The target is a phage head-tail adaptor from Sphingomonas: MGLDTGSLDRRIRIERDGKPSHDGLQNVPGKPFPLATVWAQYKPARGQERFDLATREAEIPVAFIIRWSRTVADVGPADRVRYPAKDDGQLFEIIAAPREIGRRDGLELTCRAVKAG

The starting antibody Fv, with each chain numbered sequentially: VH: EVQLQESGPSLVKPSQTLSLTCSVTGDKLGNHAVSWIRKFPGNKLEYMGYIDPAGDTDYHPSLKSRISITRDTSKNQHYLQLSSVTTEDTATYYCANAPMEYWGEGTLVTVSA VL: DIVLTQSPATLSVTPGDSVSLSCRASQSVHDDVHWYQQKSHESPRLLIKYASELVSGIPSRFSGSGSGTDFTLSINSVETEDFGMYFCQQELVEPITFGGGTKLEIK

Structure prediction before any mutation:
Amino acid sequence: MGLDTGSLDRRIRIERDGKPSHDGLQNVPGKPFPLATVWAQYKPARGQERFDLATREAEIPVAFIIRWSRTVADVGPADRVRYPAKDDGQLFEIIAAPREIGRRDGLELTCRAVKAG
Amino acid sequence: EVQLQESGPSLVKPSQTLSLTCSVTGDKLGNHAVSWIRKFPGNKLEYMGYIDPAGDTDYHPSLKSRISITRDTSKNQHYLQLSSVTTEDTATYYCANAPMEYWGEGTLVTVSA
Amino acid sequence: DIVLTQSPATLSVTPGDSVSLSCRASQSVHDDVHWYQQKSHESPRLLIKYASELVSGIPSRFSGSGSGTDFTLSINSVETEDFGMYFCQQELVEPITFGGGTKLEIK
């Protein structure tokens, strides 16, 4: 039983920081860039998990399930998810190493919303 | 299996608002993502935008100031509104599921004075 | 925006010929390219997803290949029902874009 691609009905953008550089005067931080925009299944936290986390944190973890591909195979906690996949979409940090689904069928990204700036 | 069908007027005058309805039927309905795509004369396809199961939208940047995609989940209908149309908006308009596996039949909308 | 350039614009063939249709992206889209067929007076039909995955119900004479910037749709032994327009589409980089199409027509 592999990934049900019909369930991938949310559009997310995966963002990665570019390499830092130096312009001869100061360090220049790497700019975020879109690694990929993909369809995802959104999995909200279960009711019990929401209750437990709400007593300690404002943000409750959620999951995004995406198709496995070489483009996203090395996605990890240094990367971020934006949902909806647009510039003003909610930013999520990836808080655990992604979990492979099946034999390279899918990836589960466990994420937590980042407070809006 | 999902079936989609567009409906709405086939002729719209410049400066008016183009309004189309996408009716969705099939075995698994409810809060589905729906995309709108148009095909211009000369076979150019343009992805216009989508609405997802949470009601979140995103639009092609060139249309962002004139487009609205909405839905009524109780009727399994999705709506496209495109304001301030010109003759350059003449096209066949499609709705599709997301990812775009199933497409509607399309409806030709002509914008003419 | 990612430009997808399809070539040739028109391809005239006899049924039984084998053909290849090209789609070239202006920057890498990895394997995030999909192929559609649209016959006259019909809506687009998804043939290939993710460069090479044949959609269920599509005849096995269709196949796709490529990654990065260069993609190919191949039809082994064209049948009369295959004539029509073919479009590639990418969705890795916003906005989602389509190629200009290749018309496959009878010689």

All structures and substitution effects described here come from computational prediction, not from measurement.

## Variant 1

Light-chain Y50K/L92F/E94K alters three contacts. Y50 rests against target R67, L92 touches target A36 and hydrogen-bonds to T37 through its backbone, and E94 forms a salt bridge with target R11.

Under this variant, interaction with the target is predicted to be disfavoured, so the starting design remains the reference, the best design so far. Light-chain K50 still touches R67, but F92 loses the T37 bonds and K94 trades its salt bridge for a hydrogen bond to the backbone of target A85. Reversing the charge beside an arginine is a likely cost.

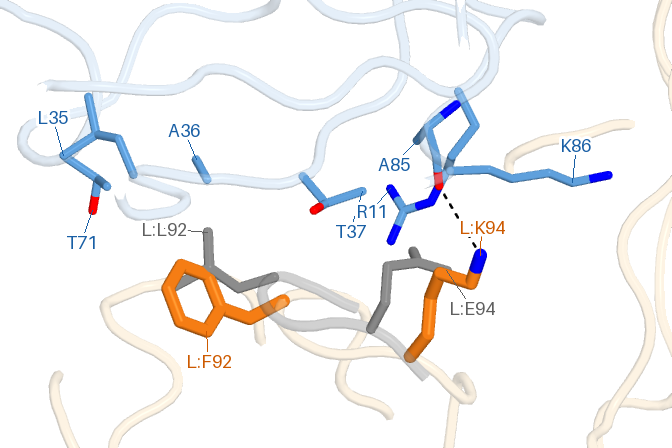
Light-chain L92F/E94K near target R11, T37 and A85, with old side chains gray, new ones orange and target residues blue. In every panel, a dashed line is a polar contact in that particular model; only those that persist from model to model count as bonds in the text.

## Variant 2

In heavy-chain Y50I/D52L/P99R, the original Y50 touches target R11, D52 touches target R10 and hydrogen-bonds to Y83, and P99 lies against target W39.

Summary for Y50I/D52L/P99R: a large predicted setback, and the reference stays. No reliable binding pose emerges, so contacts cannot explain the result. Removing an acid and adding an arginine may suit this arginine-rich surface poorly.

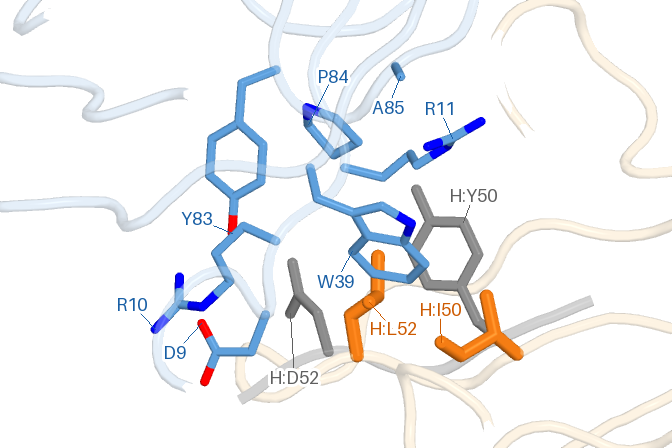
Heavy-chain Y50I/D52L with target R10, R11, W39 and Y83.

## Variant 3

Heavy-chain P53G comes with light-chain D31E. The proline rests on target D9 and R10, and the aspartate pairs with target R67.

The pair yields a binder predicted to grip the target more firmly, and it becomes the reference. Heavy-chain G53 makes a backbone-to-backbone hydrogen bond with target D9, while light-chain E31 leaves target R67 for R70 and T71. Glycine offers flexibility and a backbone NH that proline lacks, which may help the loop settle, though either substitution could be responsible.

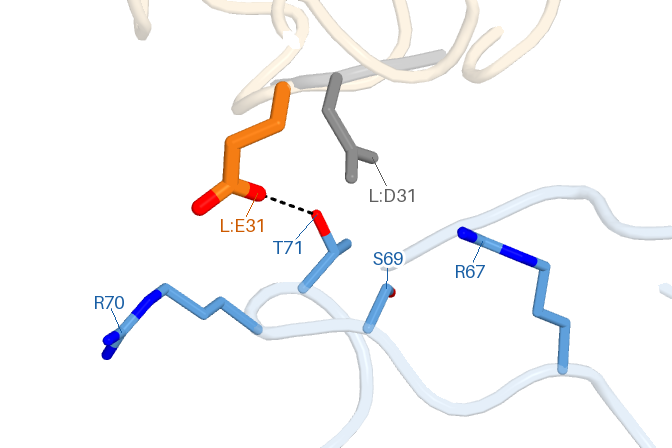
Light-chain D31E with target R67, R70 and T71.

## Variant 4

Heavy-chain A33G joins light-chain E91S/L92I. The alanine touches target D9 and W39, while the two light-chain residues hydrogen-bond through their backbones to target R11 and T37, respectively.

By prediction, these substitutions may leave the binder about as potent as the reference, and they are not kept. Heavy-chain G33 gains a backbone bond to target D9, and both light-chain positions retain theirs. Reliance on the backbone may explain the tolerance.

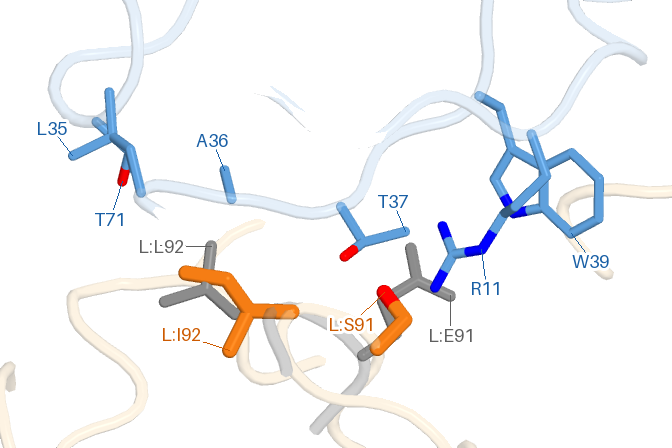
Light-chain E91S/L92I with target R11, A36 and T37.

## Variant 5

Heavy-chain G53L and light-chain E91M/L92F replace residues whose backbones bond to target D9, R11 and T37, respectively.

Under this variant, binding is expected to be disfavoured, and the reference stands. The D9 and R11 bonds survive, but light-chain F92 gives up target T37 and lies against L35 and A36. Heavy-chain D52 and A54 both lose target R10, suggesting that a leucine between them displaces the loop.

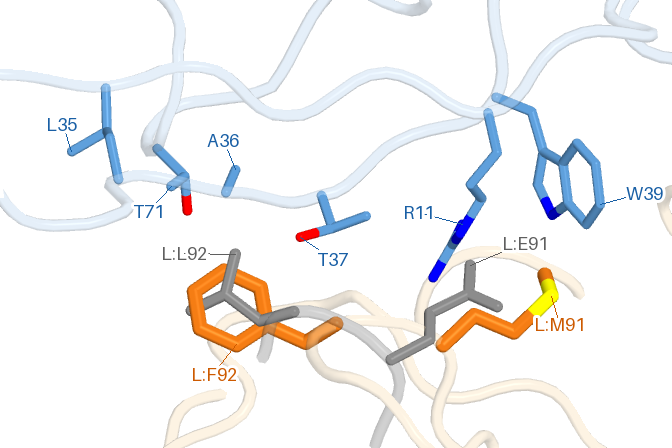
Light-chain E91M/L92F with target R11, L35, A36 and W39.

## Variant 6

Heavy-chain D56S accompanies light-chain L92F. The aspartate hydrogen-bonds to target Y83 and touches P84, and the leucine meets target A36 and T37.

Summary for this pair: a neutral change in the prediction, not carried forward. Heavy-chain S56 keeps only P84, and light-chain F92 again exchanges the T37 bonds for contact with target L35. The lost bonds appear dispensable or compensated, so L92F alone probably does not explain the earlier setbacks.

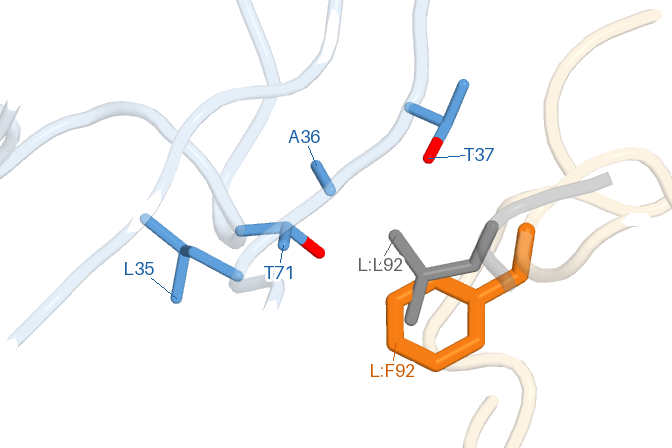
Light-chain L92F with target L35, A36 and T37.

## Variant 7

Light-chain L92I/E94D makes two conservative changes. L92 sits against target A36 and T37, and E94 forms the salt bridge with target R11.

L92I/E94D yields a binder modelled to hold the target more firmly, making it the new reference. The existing contacts persist, while light-chain I92 also reaches target T71 and light-chain I96 now touches R11. A differently branched side chain and a shorter acid may give a closer fit with the same chemistry.

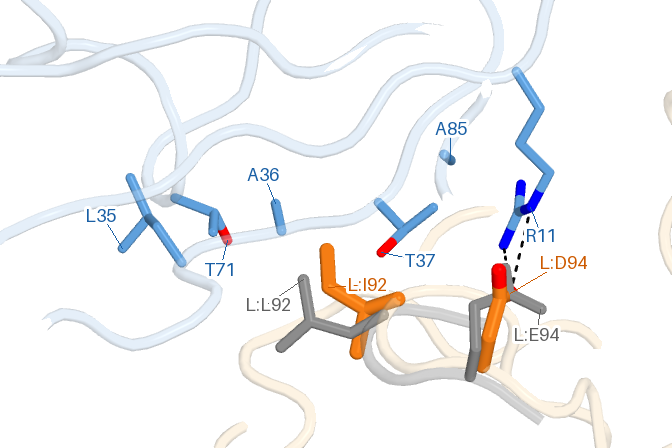
Light-chain L92I/E94D with target R11, A36, T37 and T71.

## Variant 8

Heavy-chain Y50T and light-chain D94S both alter neighbours of target R11. The tyrosine lies against it and target W39, and the aspartate balances its charge.

These substitutions are predicted to render the binder less potent than the reference, and are dropped. Heavy-chain T50 reaches only W39, and light-chain S94 merely grazes R11. Stripping this arginine of both a packing surface and a countercharge is the likely cause.

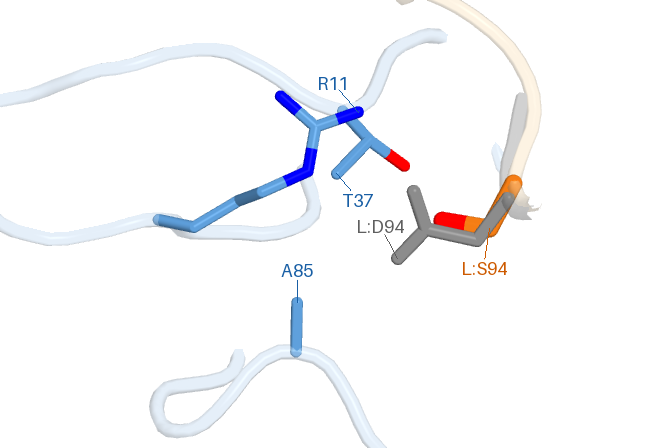
Light-chain D94S with target R11 and T37.

## Variant 9

Heavy-chain G53L is paired with the light-chain reversion I92L. The glycine bonds to the backbone of target D9, and the isoleucine contacts target A36, T37 and T71.

Under this variant, the computed interaction is disfavoured, and the reference is unchanged. Heavy-chain L53 keeps the bond and adds packing against D9, while light-chain L92 loses T71. That loss may matter, as may the loss of glycine's flexibility, since both variants containing G53L fare worse.

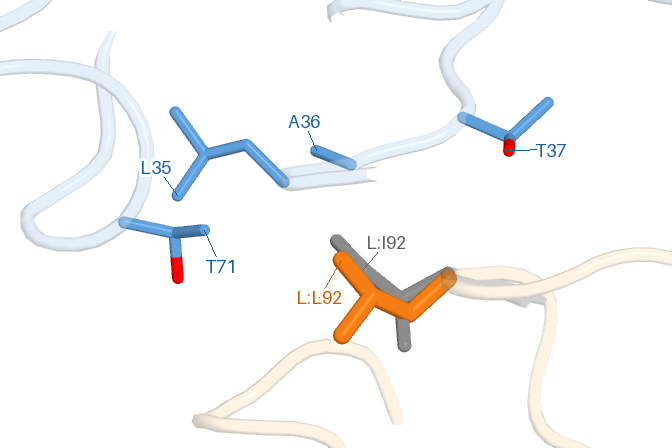
Light-chain I92L with target A36, T37 and T71.

## Variant 10

In light-chain E31D/D32E/Y50S, the outgoing E31 touches target R70, D32 only brushes target T71, and Y50 rests on target R67.

Summary for E31D/D32E/Y50S: a neutral predicted change, so none is kept. Light-chain D31 forms a salt bridge with R70, E32 forms one with R67 and bonds to target S69 and T71, and S50 bonds to R67. Polar groups must shed water to pair up, which may cancel the benefit of these new contacts.

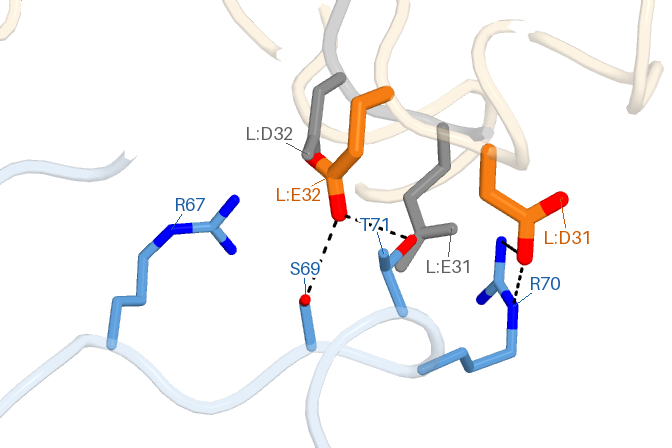
Light-chain E31D/D32E with target R67, S69, R70 and T71.

## Variant 11

Heavy-chain A33L/Y50L places leucines at two neighbours of target W39. The alanine also touches target D9, and the tyrosine target R11.

A33L/Y50L may leave the binder equally potent, according to the prediction, and the reference stays. Both leucines preserve those contacts and heavy-chain L33 adds target R10, but heavy-chain A54, D58 and A98 lose contacts. Gains and losses may balance, with leucine apparently covering R11 adequately.

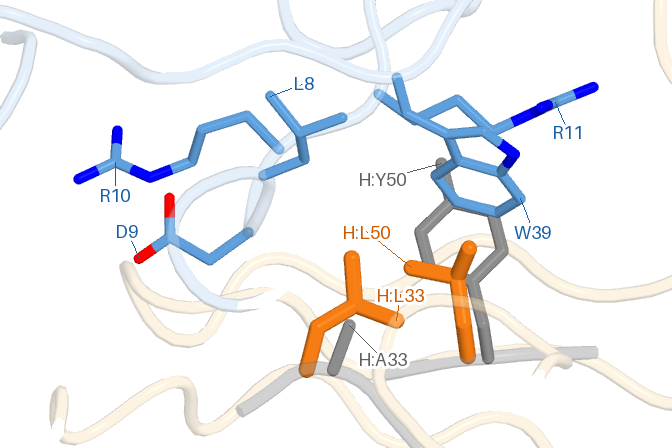
Heavy-chain A33L/Y50L with target D9, R10, R11 and W39.

## Variant 12

Light-chain H30N/E53T replaces a histidine touching target T71 and a glutamate paired with target R67.

Under the H30N/E53T variant, binding is predicted to be essentially unaffected, and neither substitution is adopted. Light-chain N30 adds a hydrogen bond to T71, while T53 makes no lasting contact. The new bond may offset the lost salt bridge, or both may matter little.

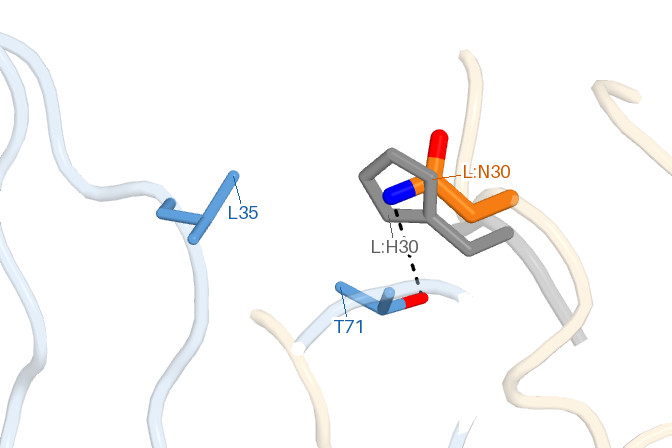
Light-chain H30N with target L35 and T71.

## Variant 13

Heavy-chain Y50S comes with light-chain Y50N/I96L. Heavy-chain Y50 and light-chain I96 both lie against target R11, while light-chain Y50 touches target R67.

Summary for this set: a large computed setback, leaving the reference in place. Heavy-chain S50 loses steady contact, light-chain L96 scarcely reaches R11, and light-chain N50 shifts to target S69. Even the unchanged light-chain D94 loses its salt bridge, suggesting that packing around R11 holds the arginine in position for pairing.

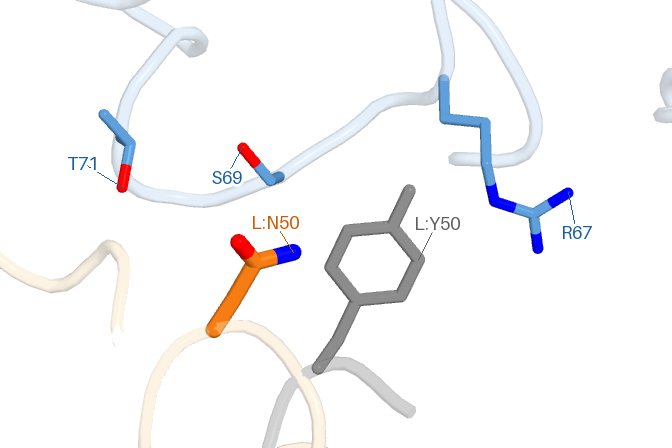
Light-chain Y50N with target R67 and S69.

## Variant 14

In heavy-chain Y50H/D56Q/A98L, the original Y50 touches target R11 and W39, D56 bonds to target Y83, and A98 rests on W39.

Y50H/D56Q/A98L yields a binder expected to grip less firmly than the reference, and is set aside. Heavy-chain H50 and L98 keep their partners, but Q56 loses the Y83 bond, and heavy-chain A33 and P99 lose W39. Since losing that bond is tolerated in variant 6, crowding by leucine or poorer packing by histidine seems the likelier cause.

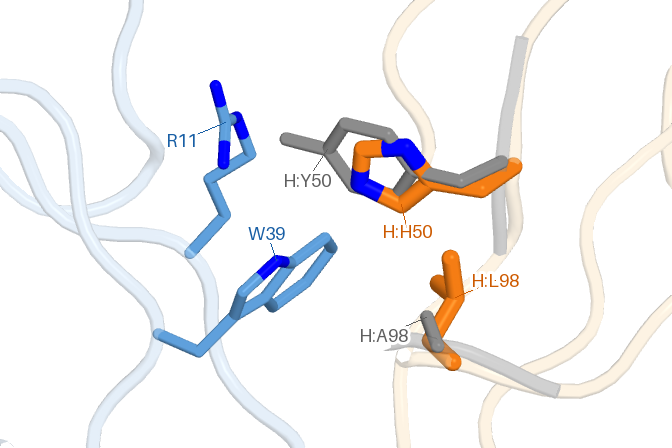
Heavy-chain Y50H/A98L with target R11 and W39.

## Variant 15

Heavy-chain A33G/P99E joins light-chain H30N. The alanine touches target D9 and W39, the proline W39, and the histidine target T71.

These substitutions are predicted to render the binder more potent, and all three enter the reference. Heavy-chain E99 lies against target L8 and W39 and forms a salt bridge with target R67, which heavy-chain E101 now also engages. Heavy-chain G33 bonds to D9, and light-chain N30 to T71. A33G and H30N each appear in earlier neutral variants, which points to the added charge pairing, although P99E is never tested alone.

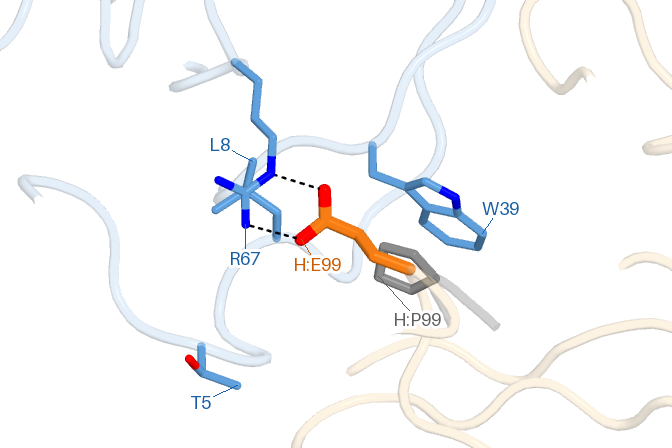
Heavy-chain P99E with target L8, W39 and R67.

## Variant 16

Heavy-chain A98G is combined with light-chain D32F. The alanine touches target D9 and W39, and the aspartate now hydrogen-bonds to target T71.

Under this variant, interaction is predicted to be disfavoured, and the reference holds. Heavy-chain G98 makes a backbone bond to W39, and light-chain F32 spreads over target A36, V38, S69 and T71. Heavy-chain G33 loses its D9 bond, and heavy-chain E99 loses target L8. The added ring may not repay the lost polar bonds and alanine packing.

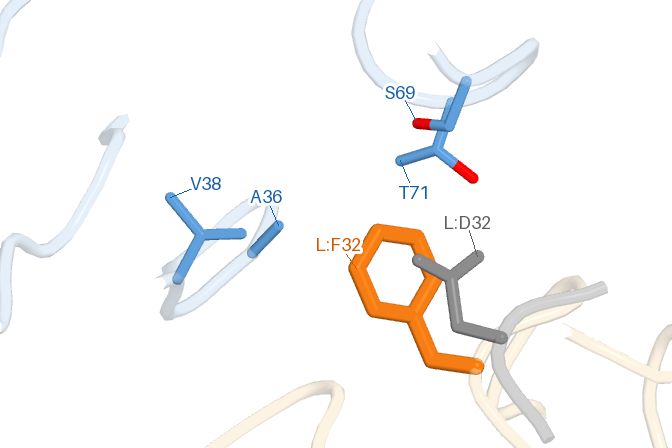
Light-chain D32F with target A36, V38, S69 and T71.

## What the predictions favour

Variant 15 is the best design, with predicted binding far better than the start. It carries heavy-chain A33G/P53G/P99E and light-chain H30N/D31E/L92I/E94D.

Its sequence: VH: EVQLQESGPSLVKPSQTLSLTCSVTGDKLGNHGVSWIRKFPGNKLEYMGYIDGAGDTDYHPSLKSRISITRDTSKNQHYLQLSSVTTEDTATYYCANAEMEYWGEGTLVTVSA VL: DIVLTQSPATLSVTPGDSVSLSCRASQSVNEDVHWYQQKSHESPRLLIKYASELVSGIPSRFSGSGSGTDFTLSINSVETEDFGMYFCQQEIVDPITFGGGTKLEIK

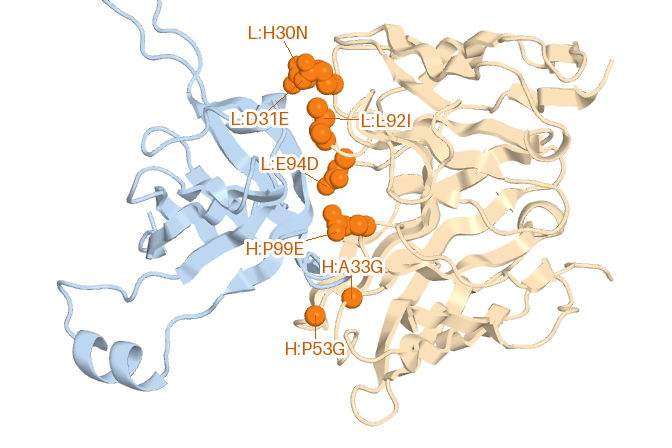
The whole final complex, with the target pale blue, the binder pale orange and side chains that differ from the start as orange spheres.

The predictions favour a binder that meets the target's arginines with both packing and negative charge. Target R11 is best served by an acid at light-chain 94, isoleucine at light-chain 96, and a sizeable side chain such as tyrosine or leucine at heavy-chain 50. Target R67 suits glutamates at heavy-chain 99 and 101.

Near target D9 and W39, the favoured design uses glycines at heavy-chain 33 and 53 for backbone hydrogen bonds, and alanine at heavy-chain 98 for compact packing. Light-chain I92 fits along target A36 and T37, while polar residues at light-chain 30 to 32 face target R70 and T71.

Because the substitutions come in groups, these preferences are inferences. They argue against small polar residues at heavy-chain 50, removing or reversing the charge at light-chain 94, and leucine at heavy-chain 53 or 98. Extra contacts alone do not ensure better predicted binding, particularly when existing ones are lost in exchange.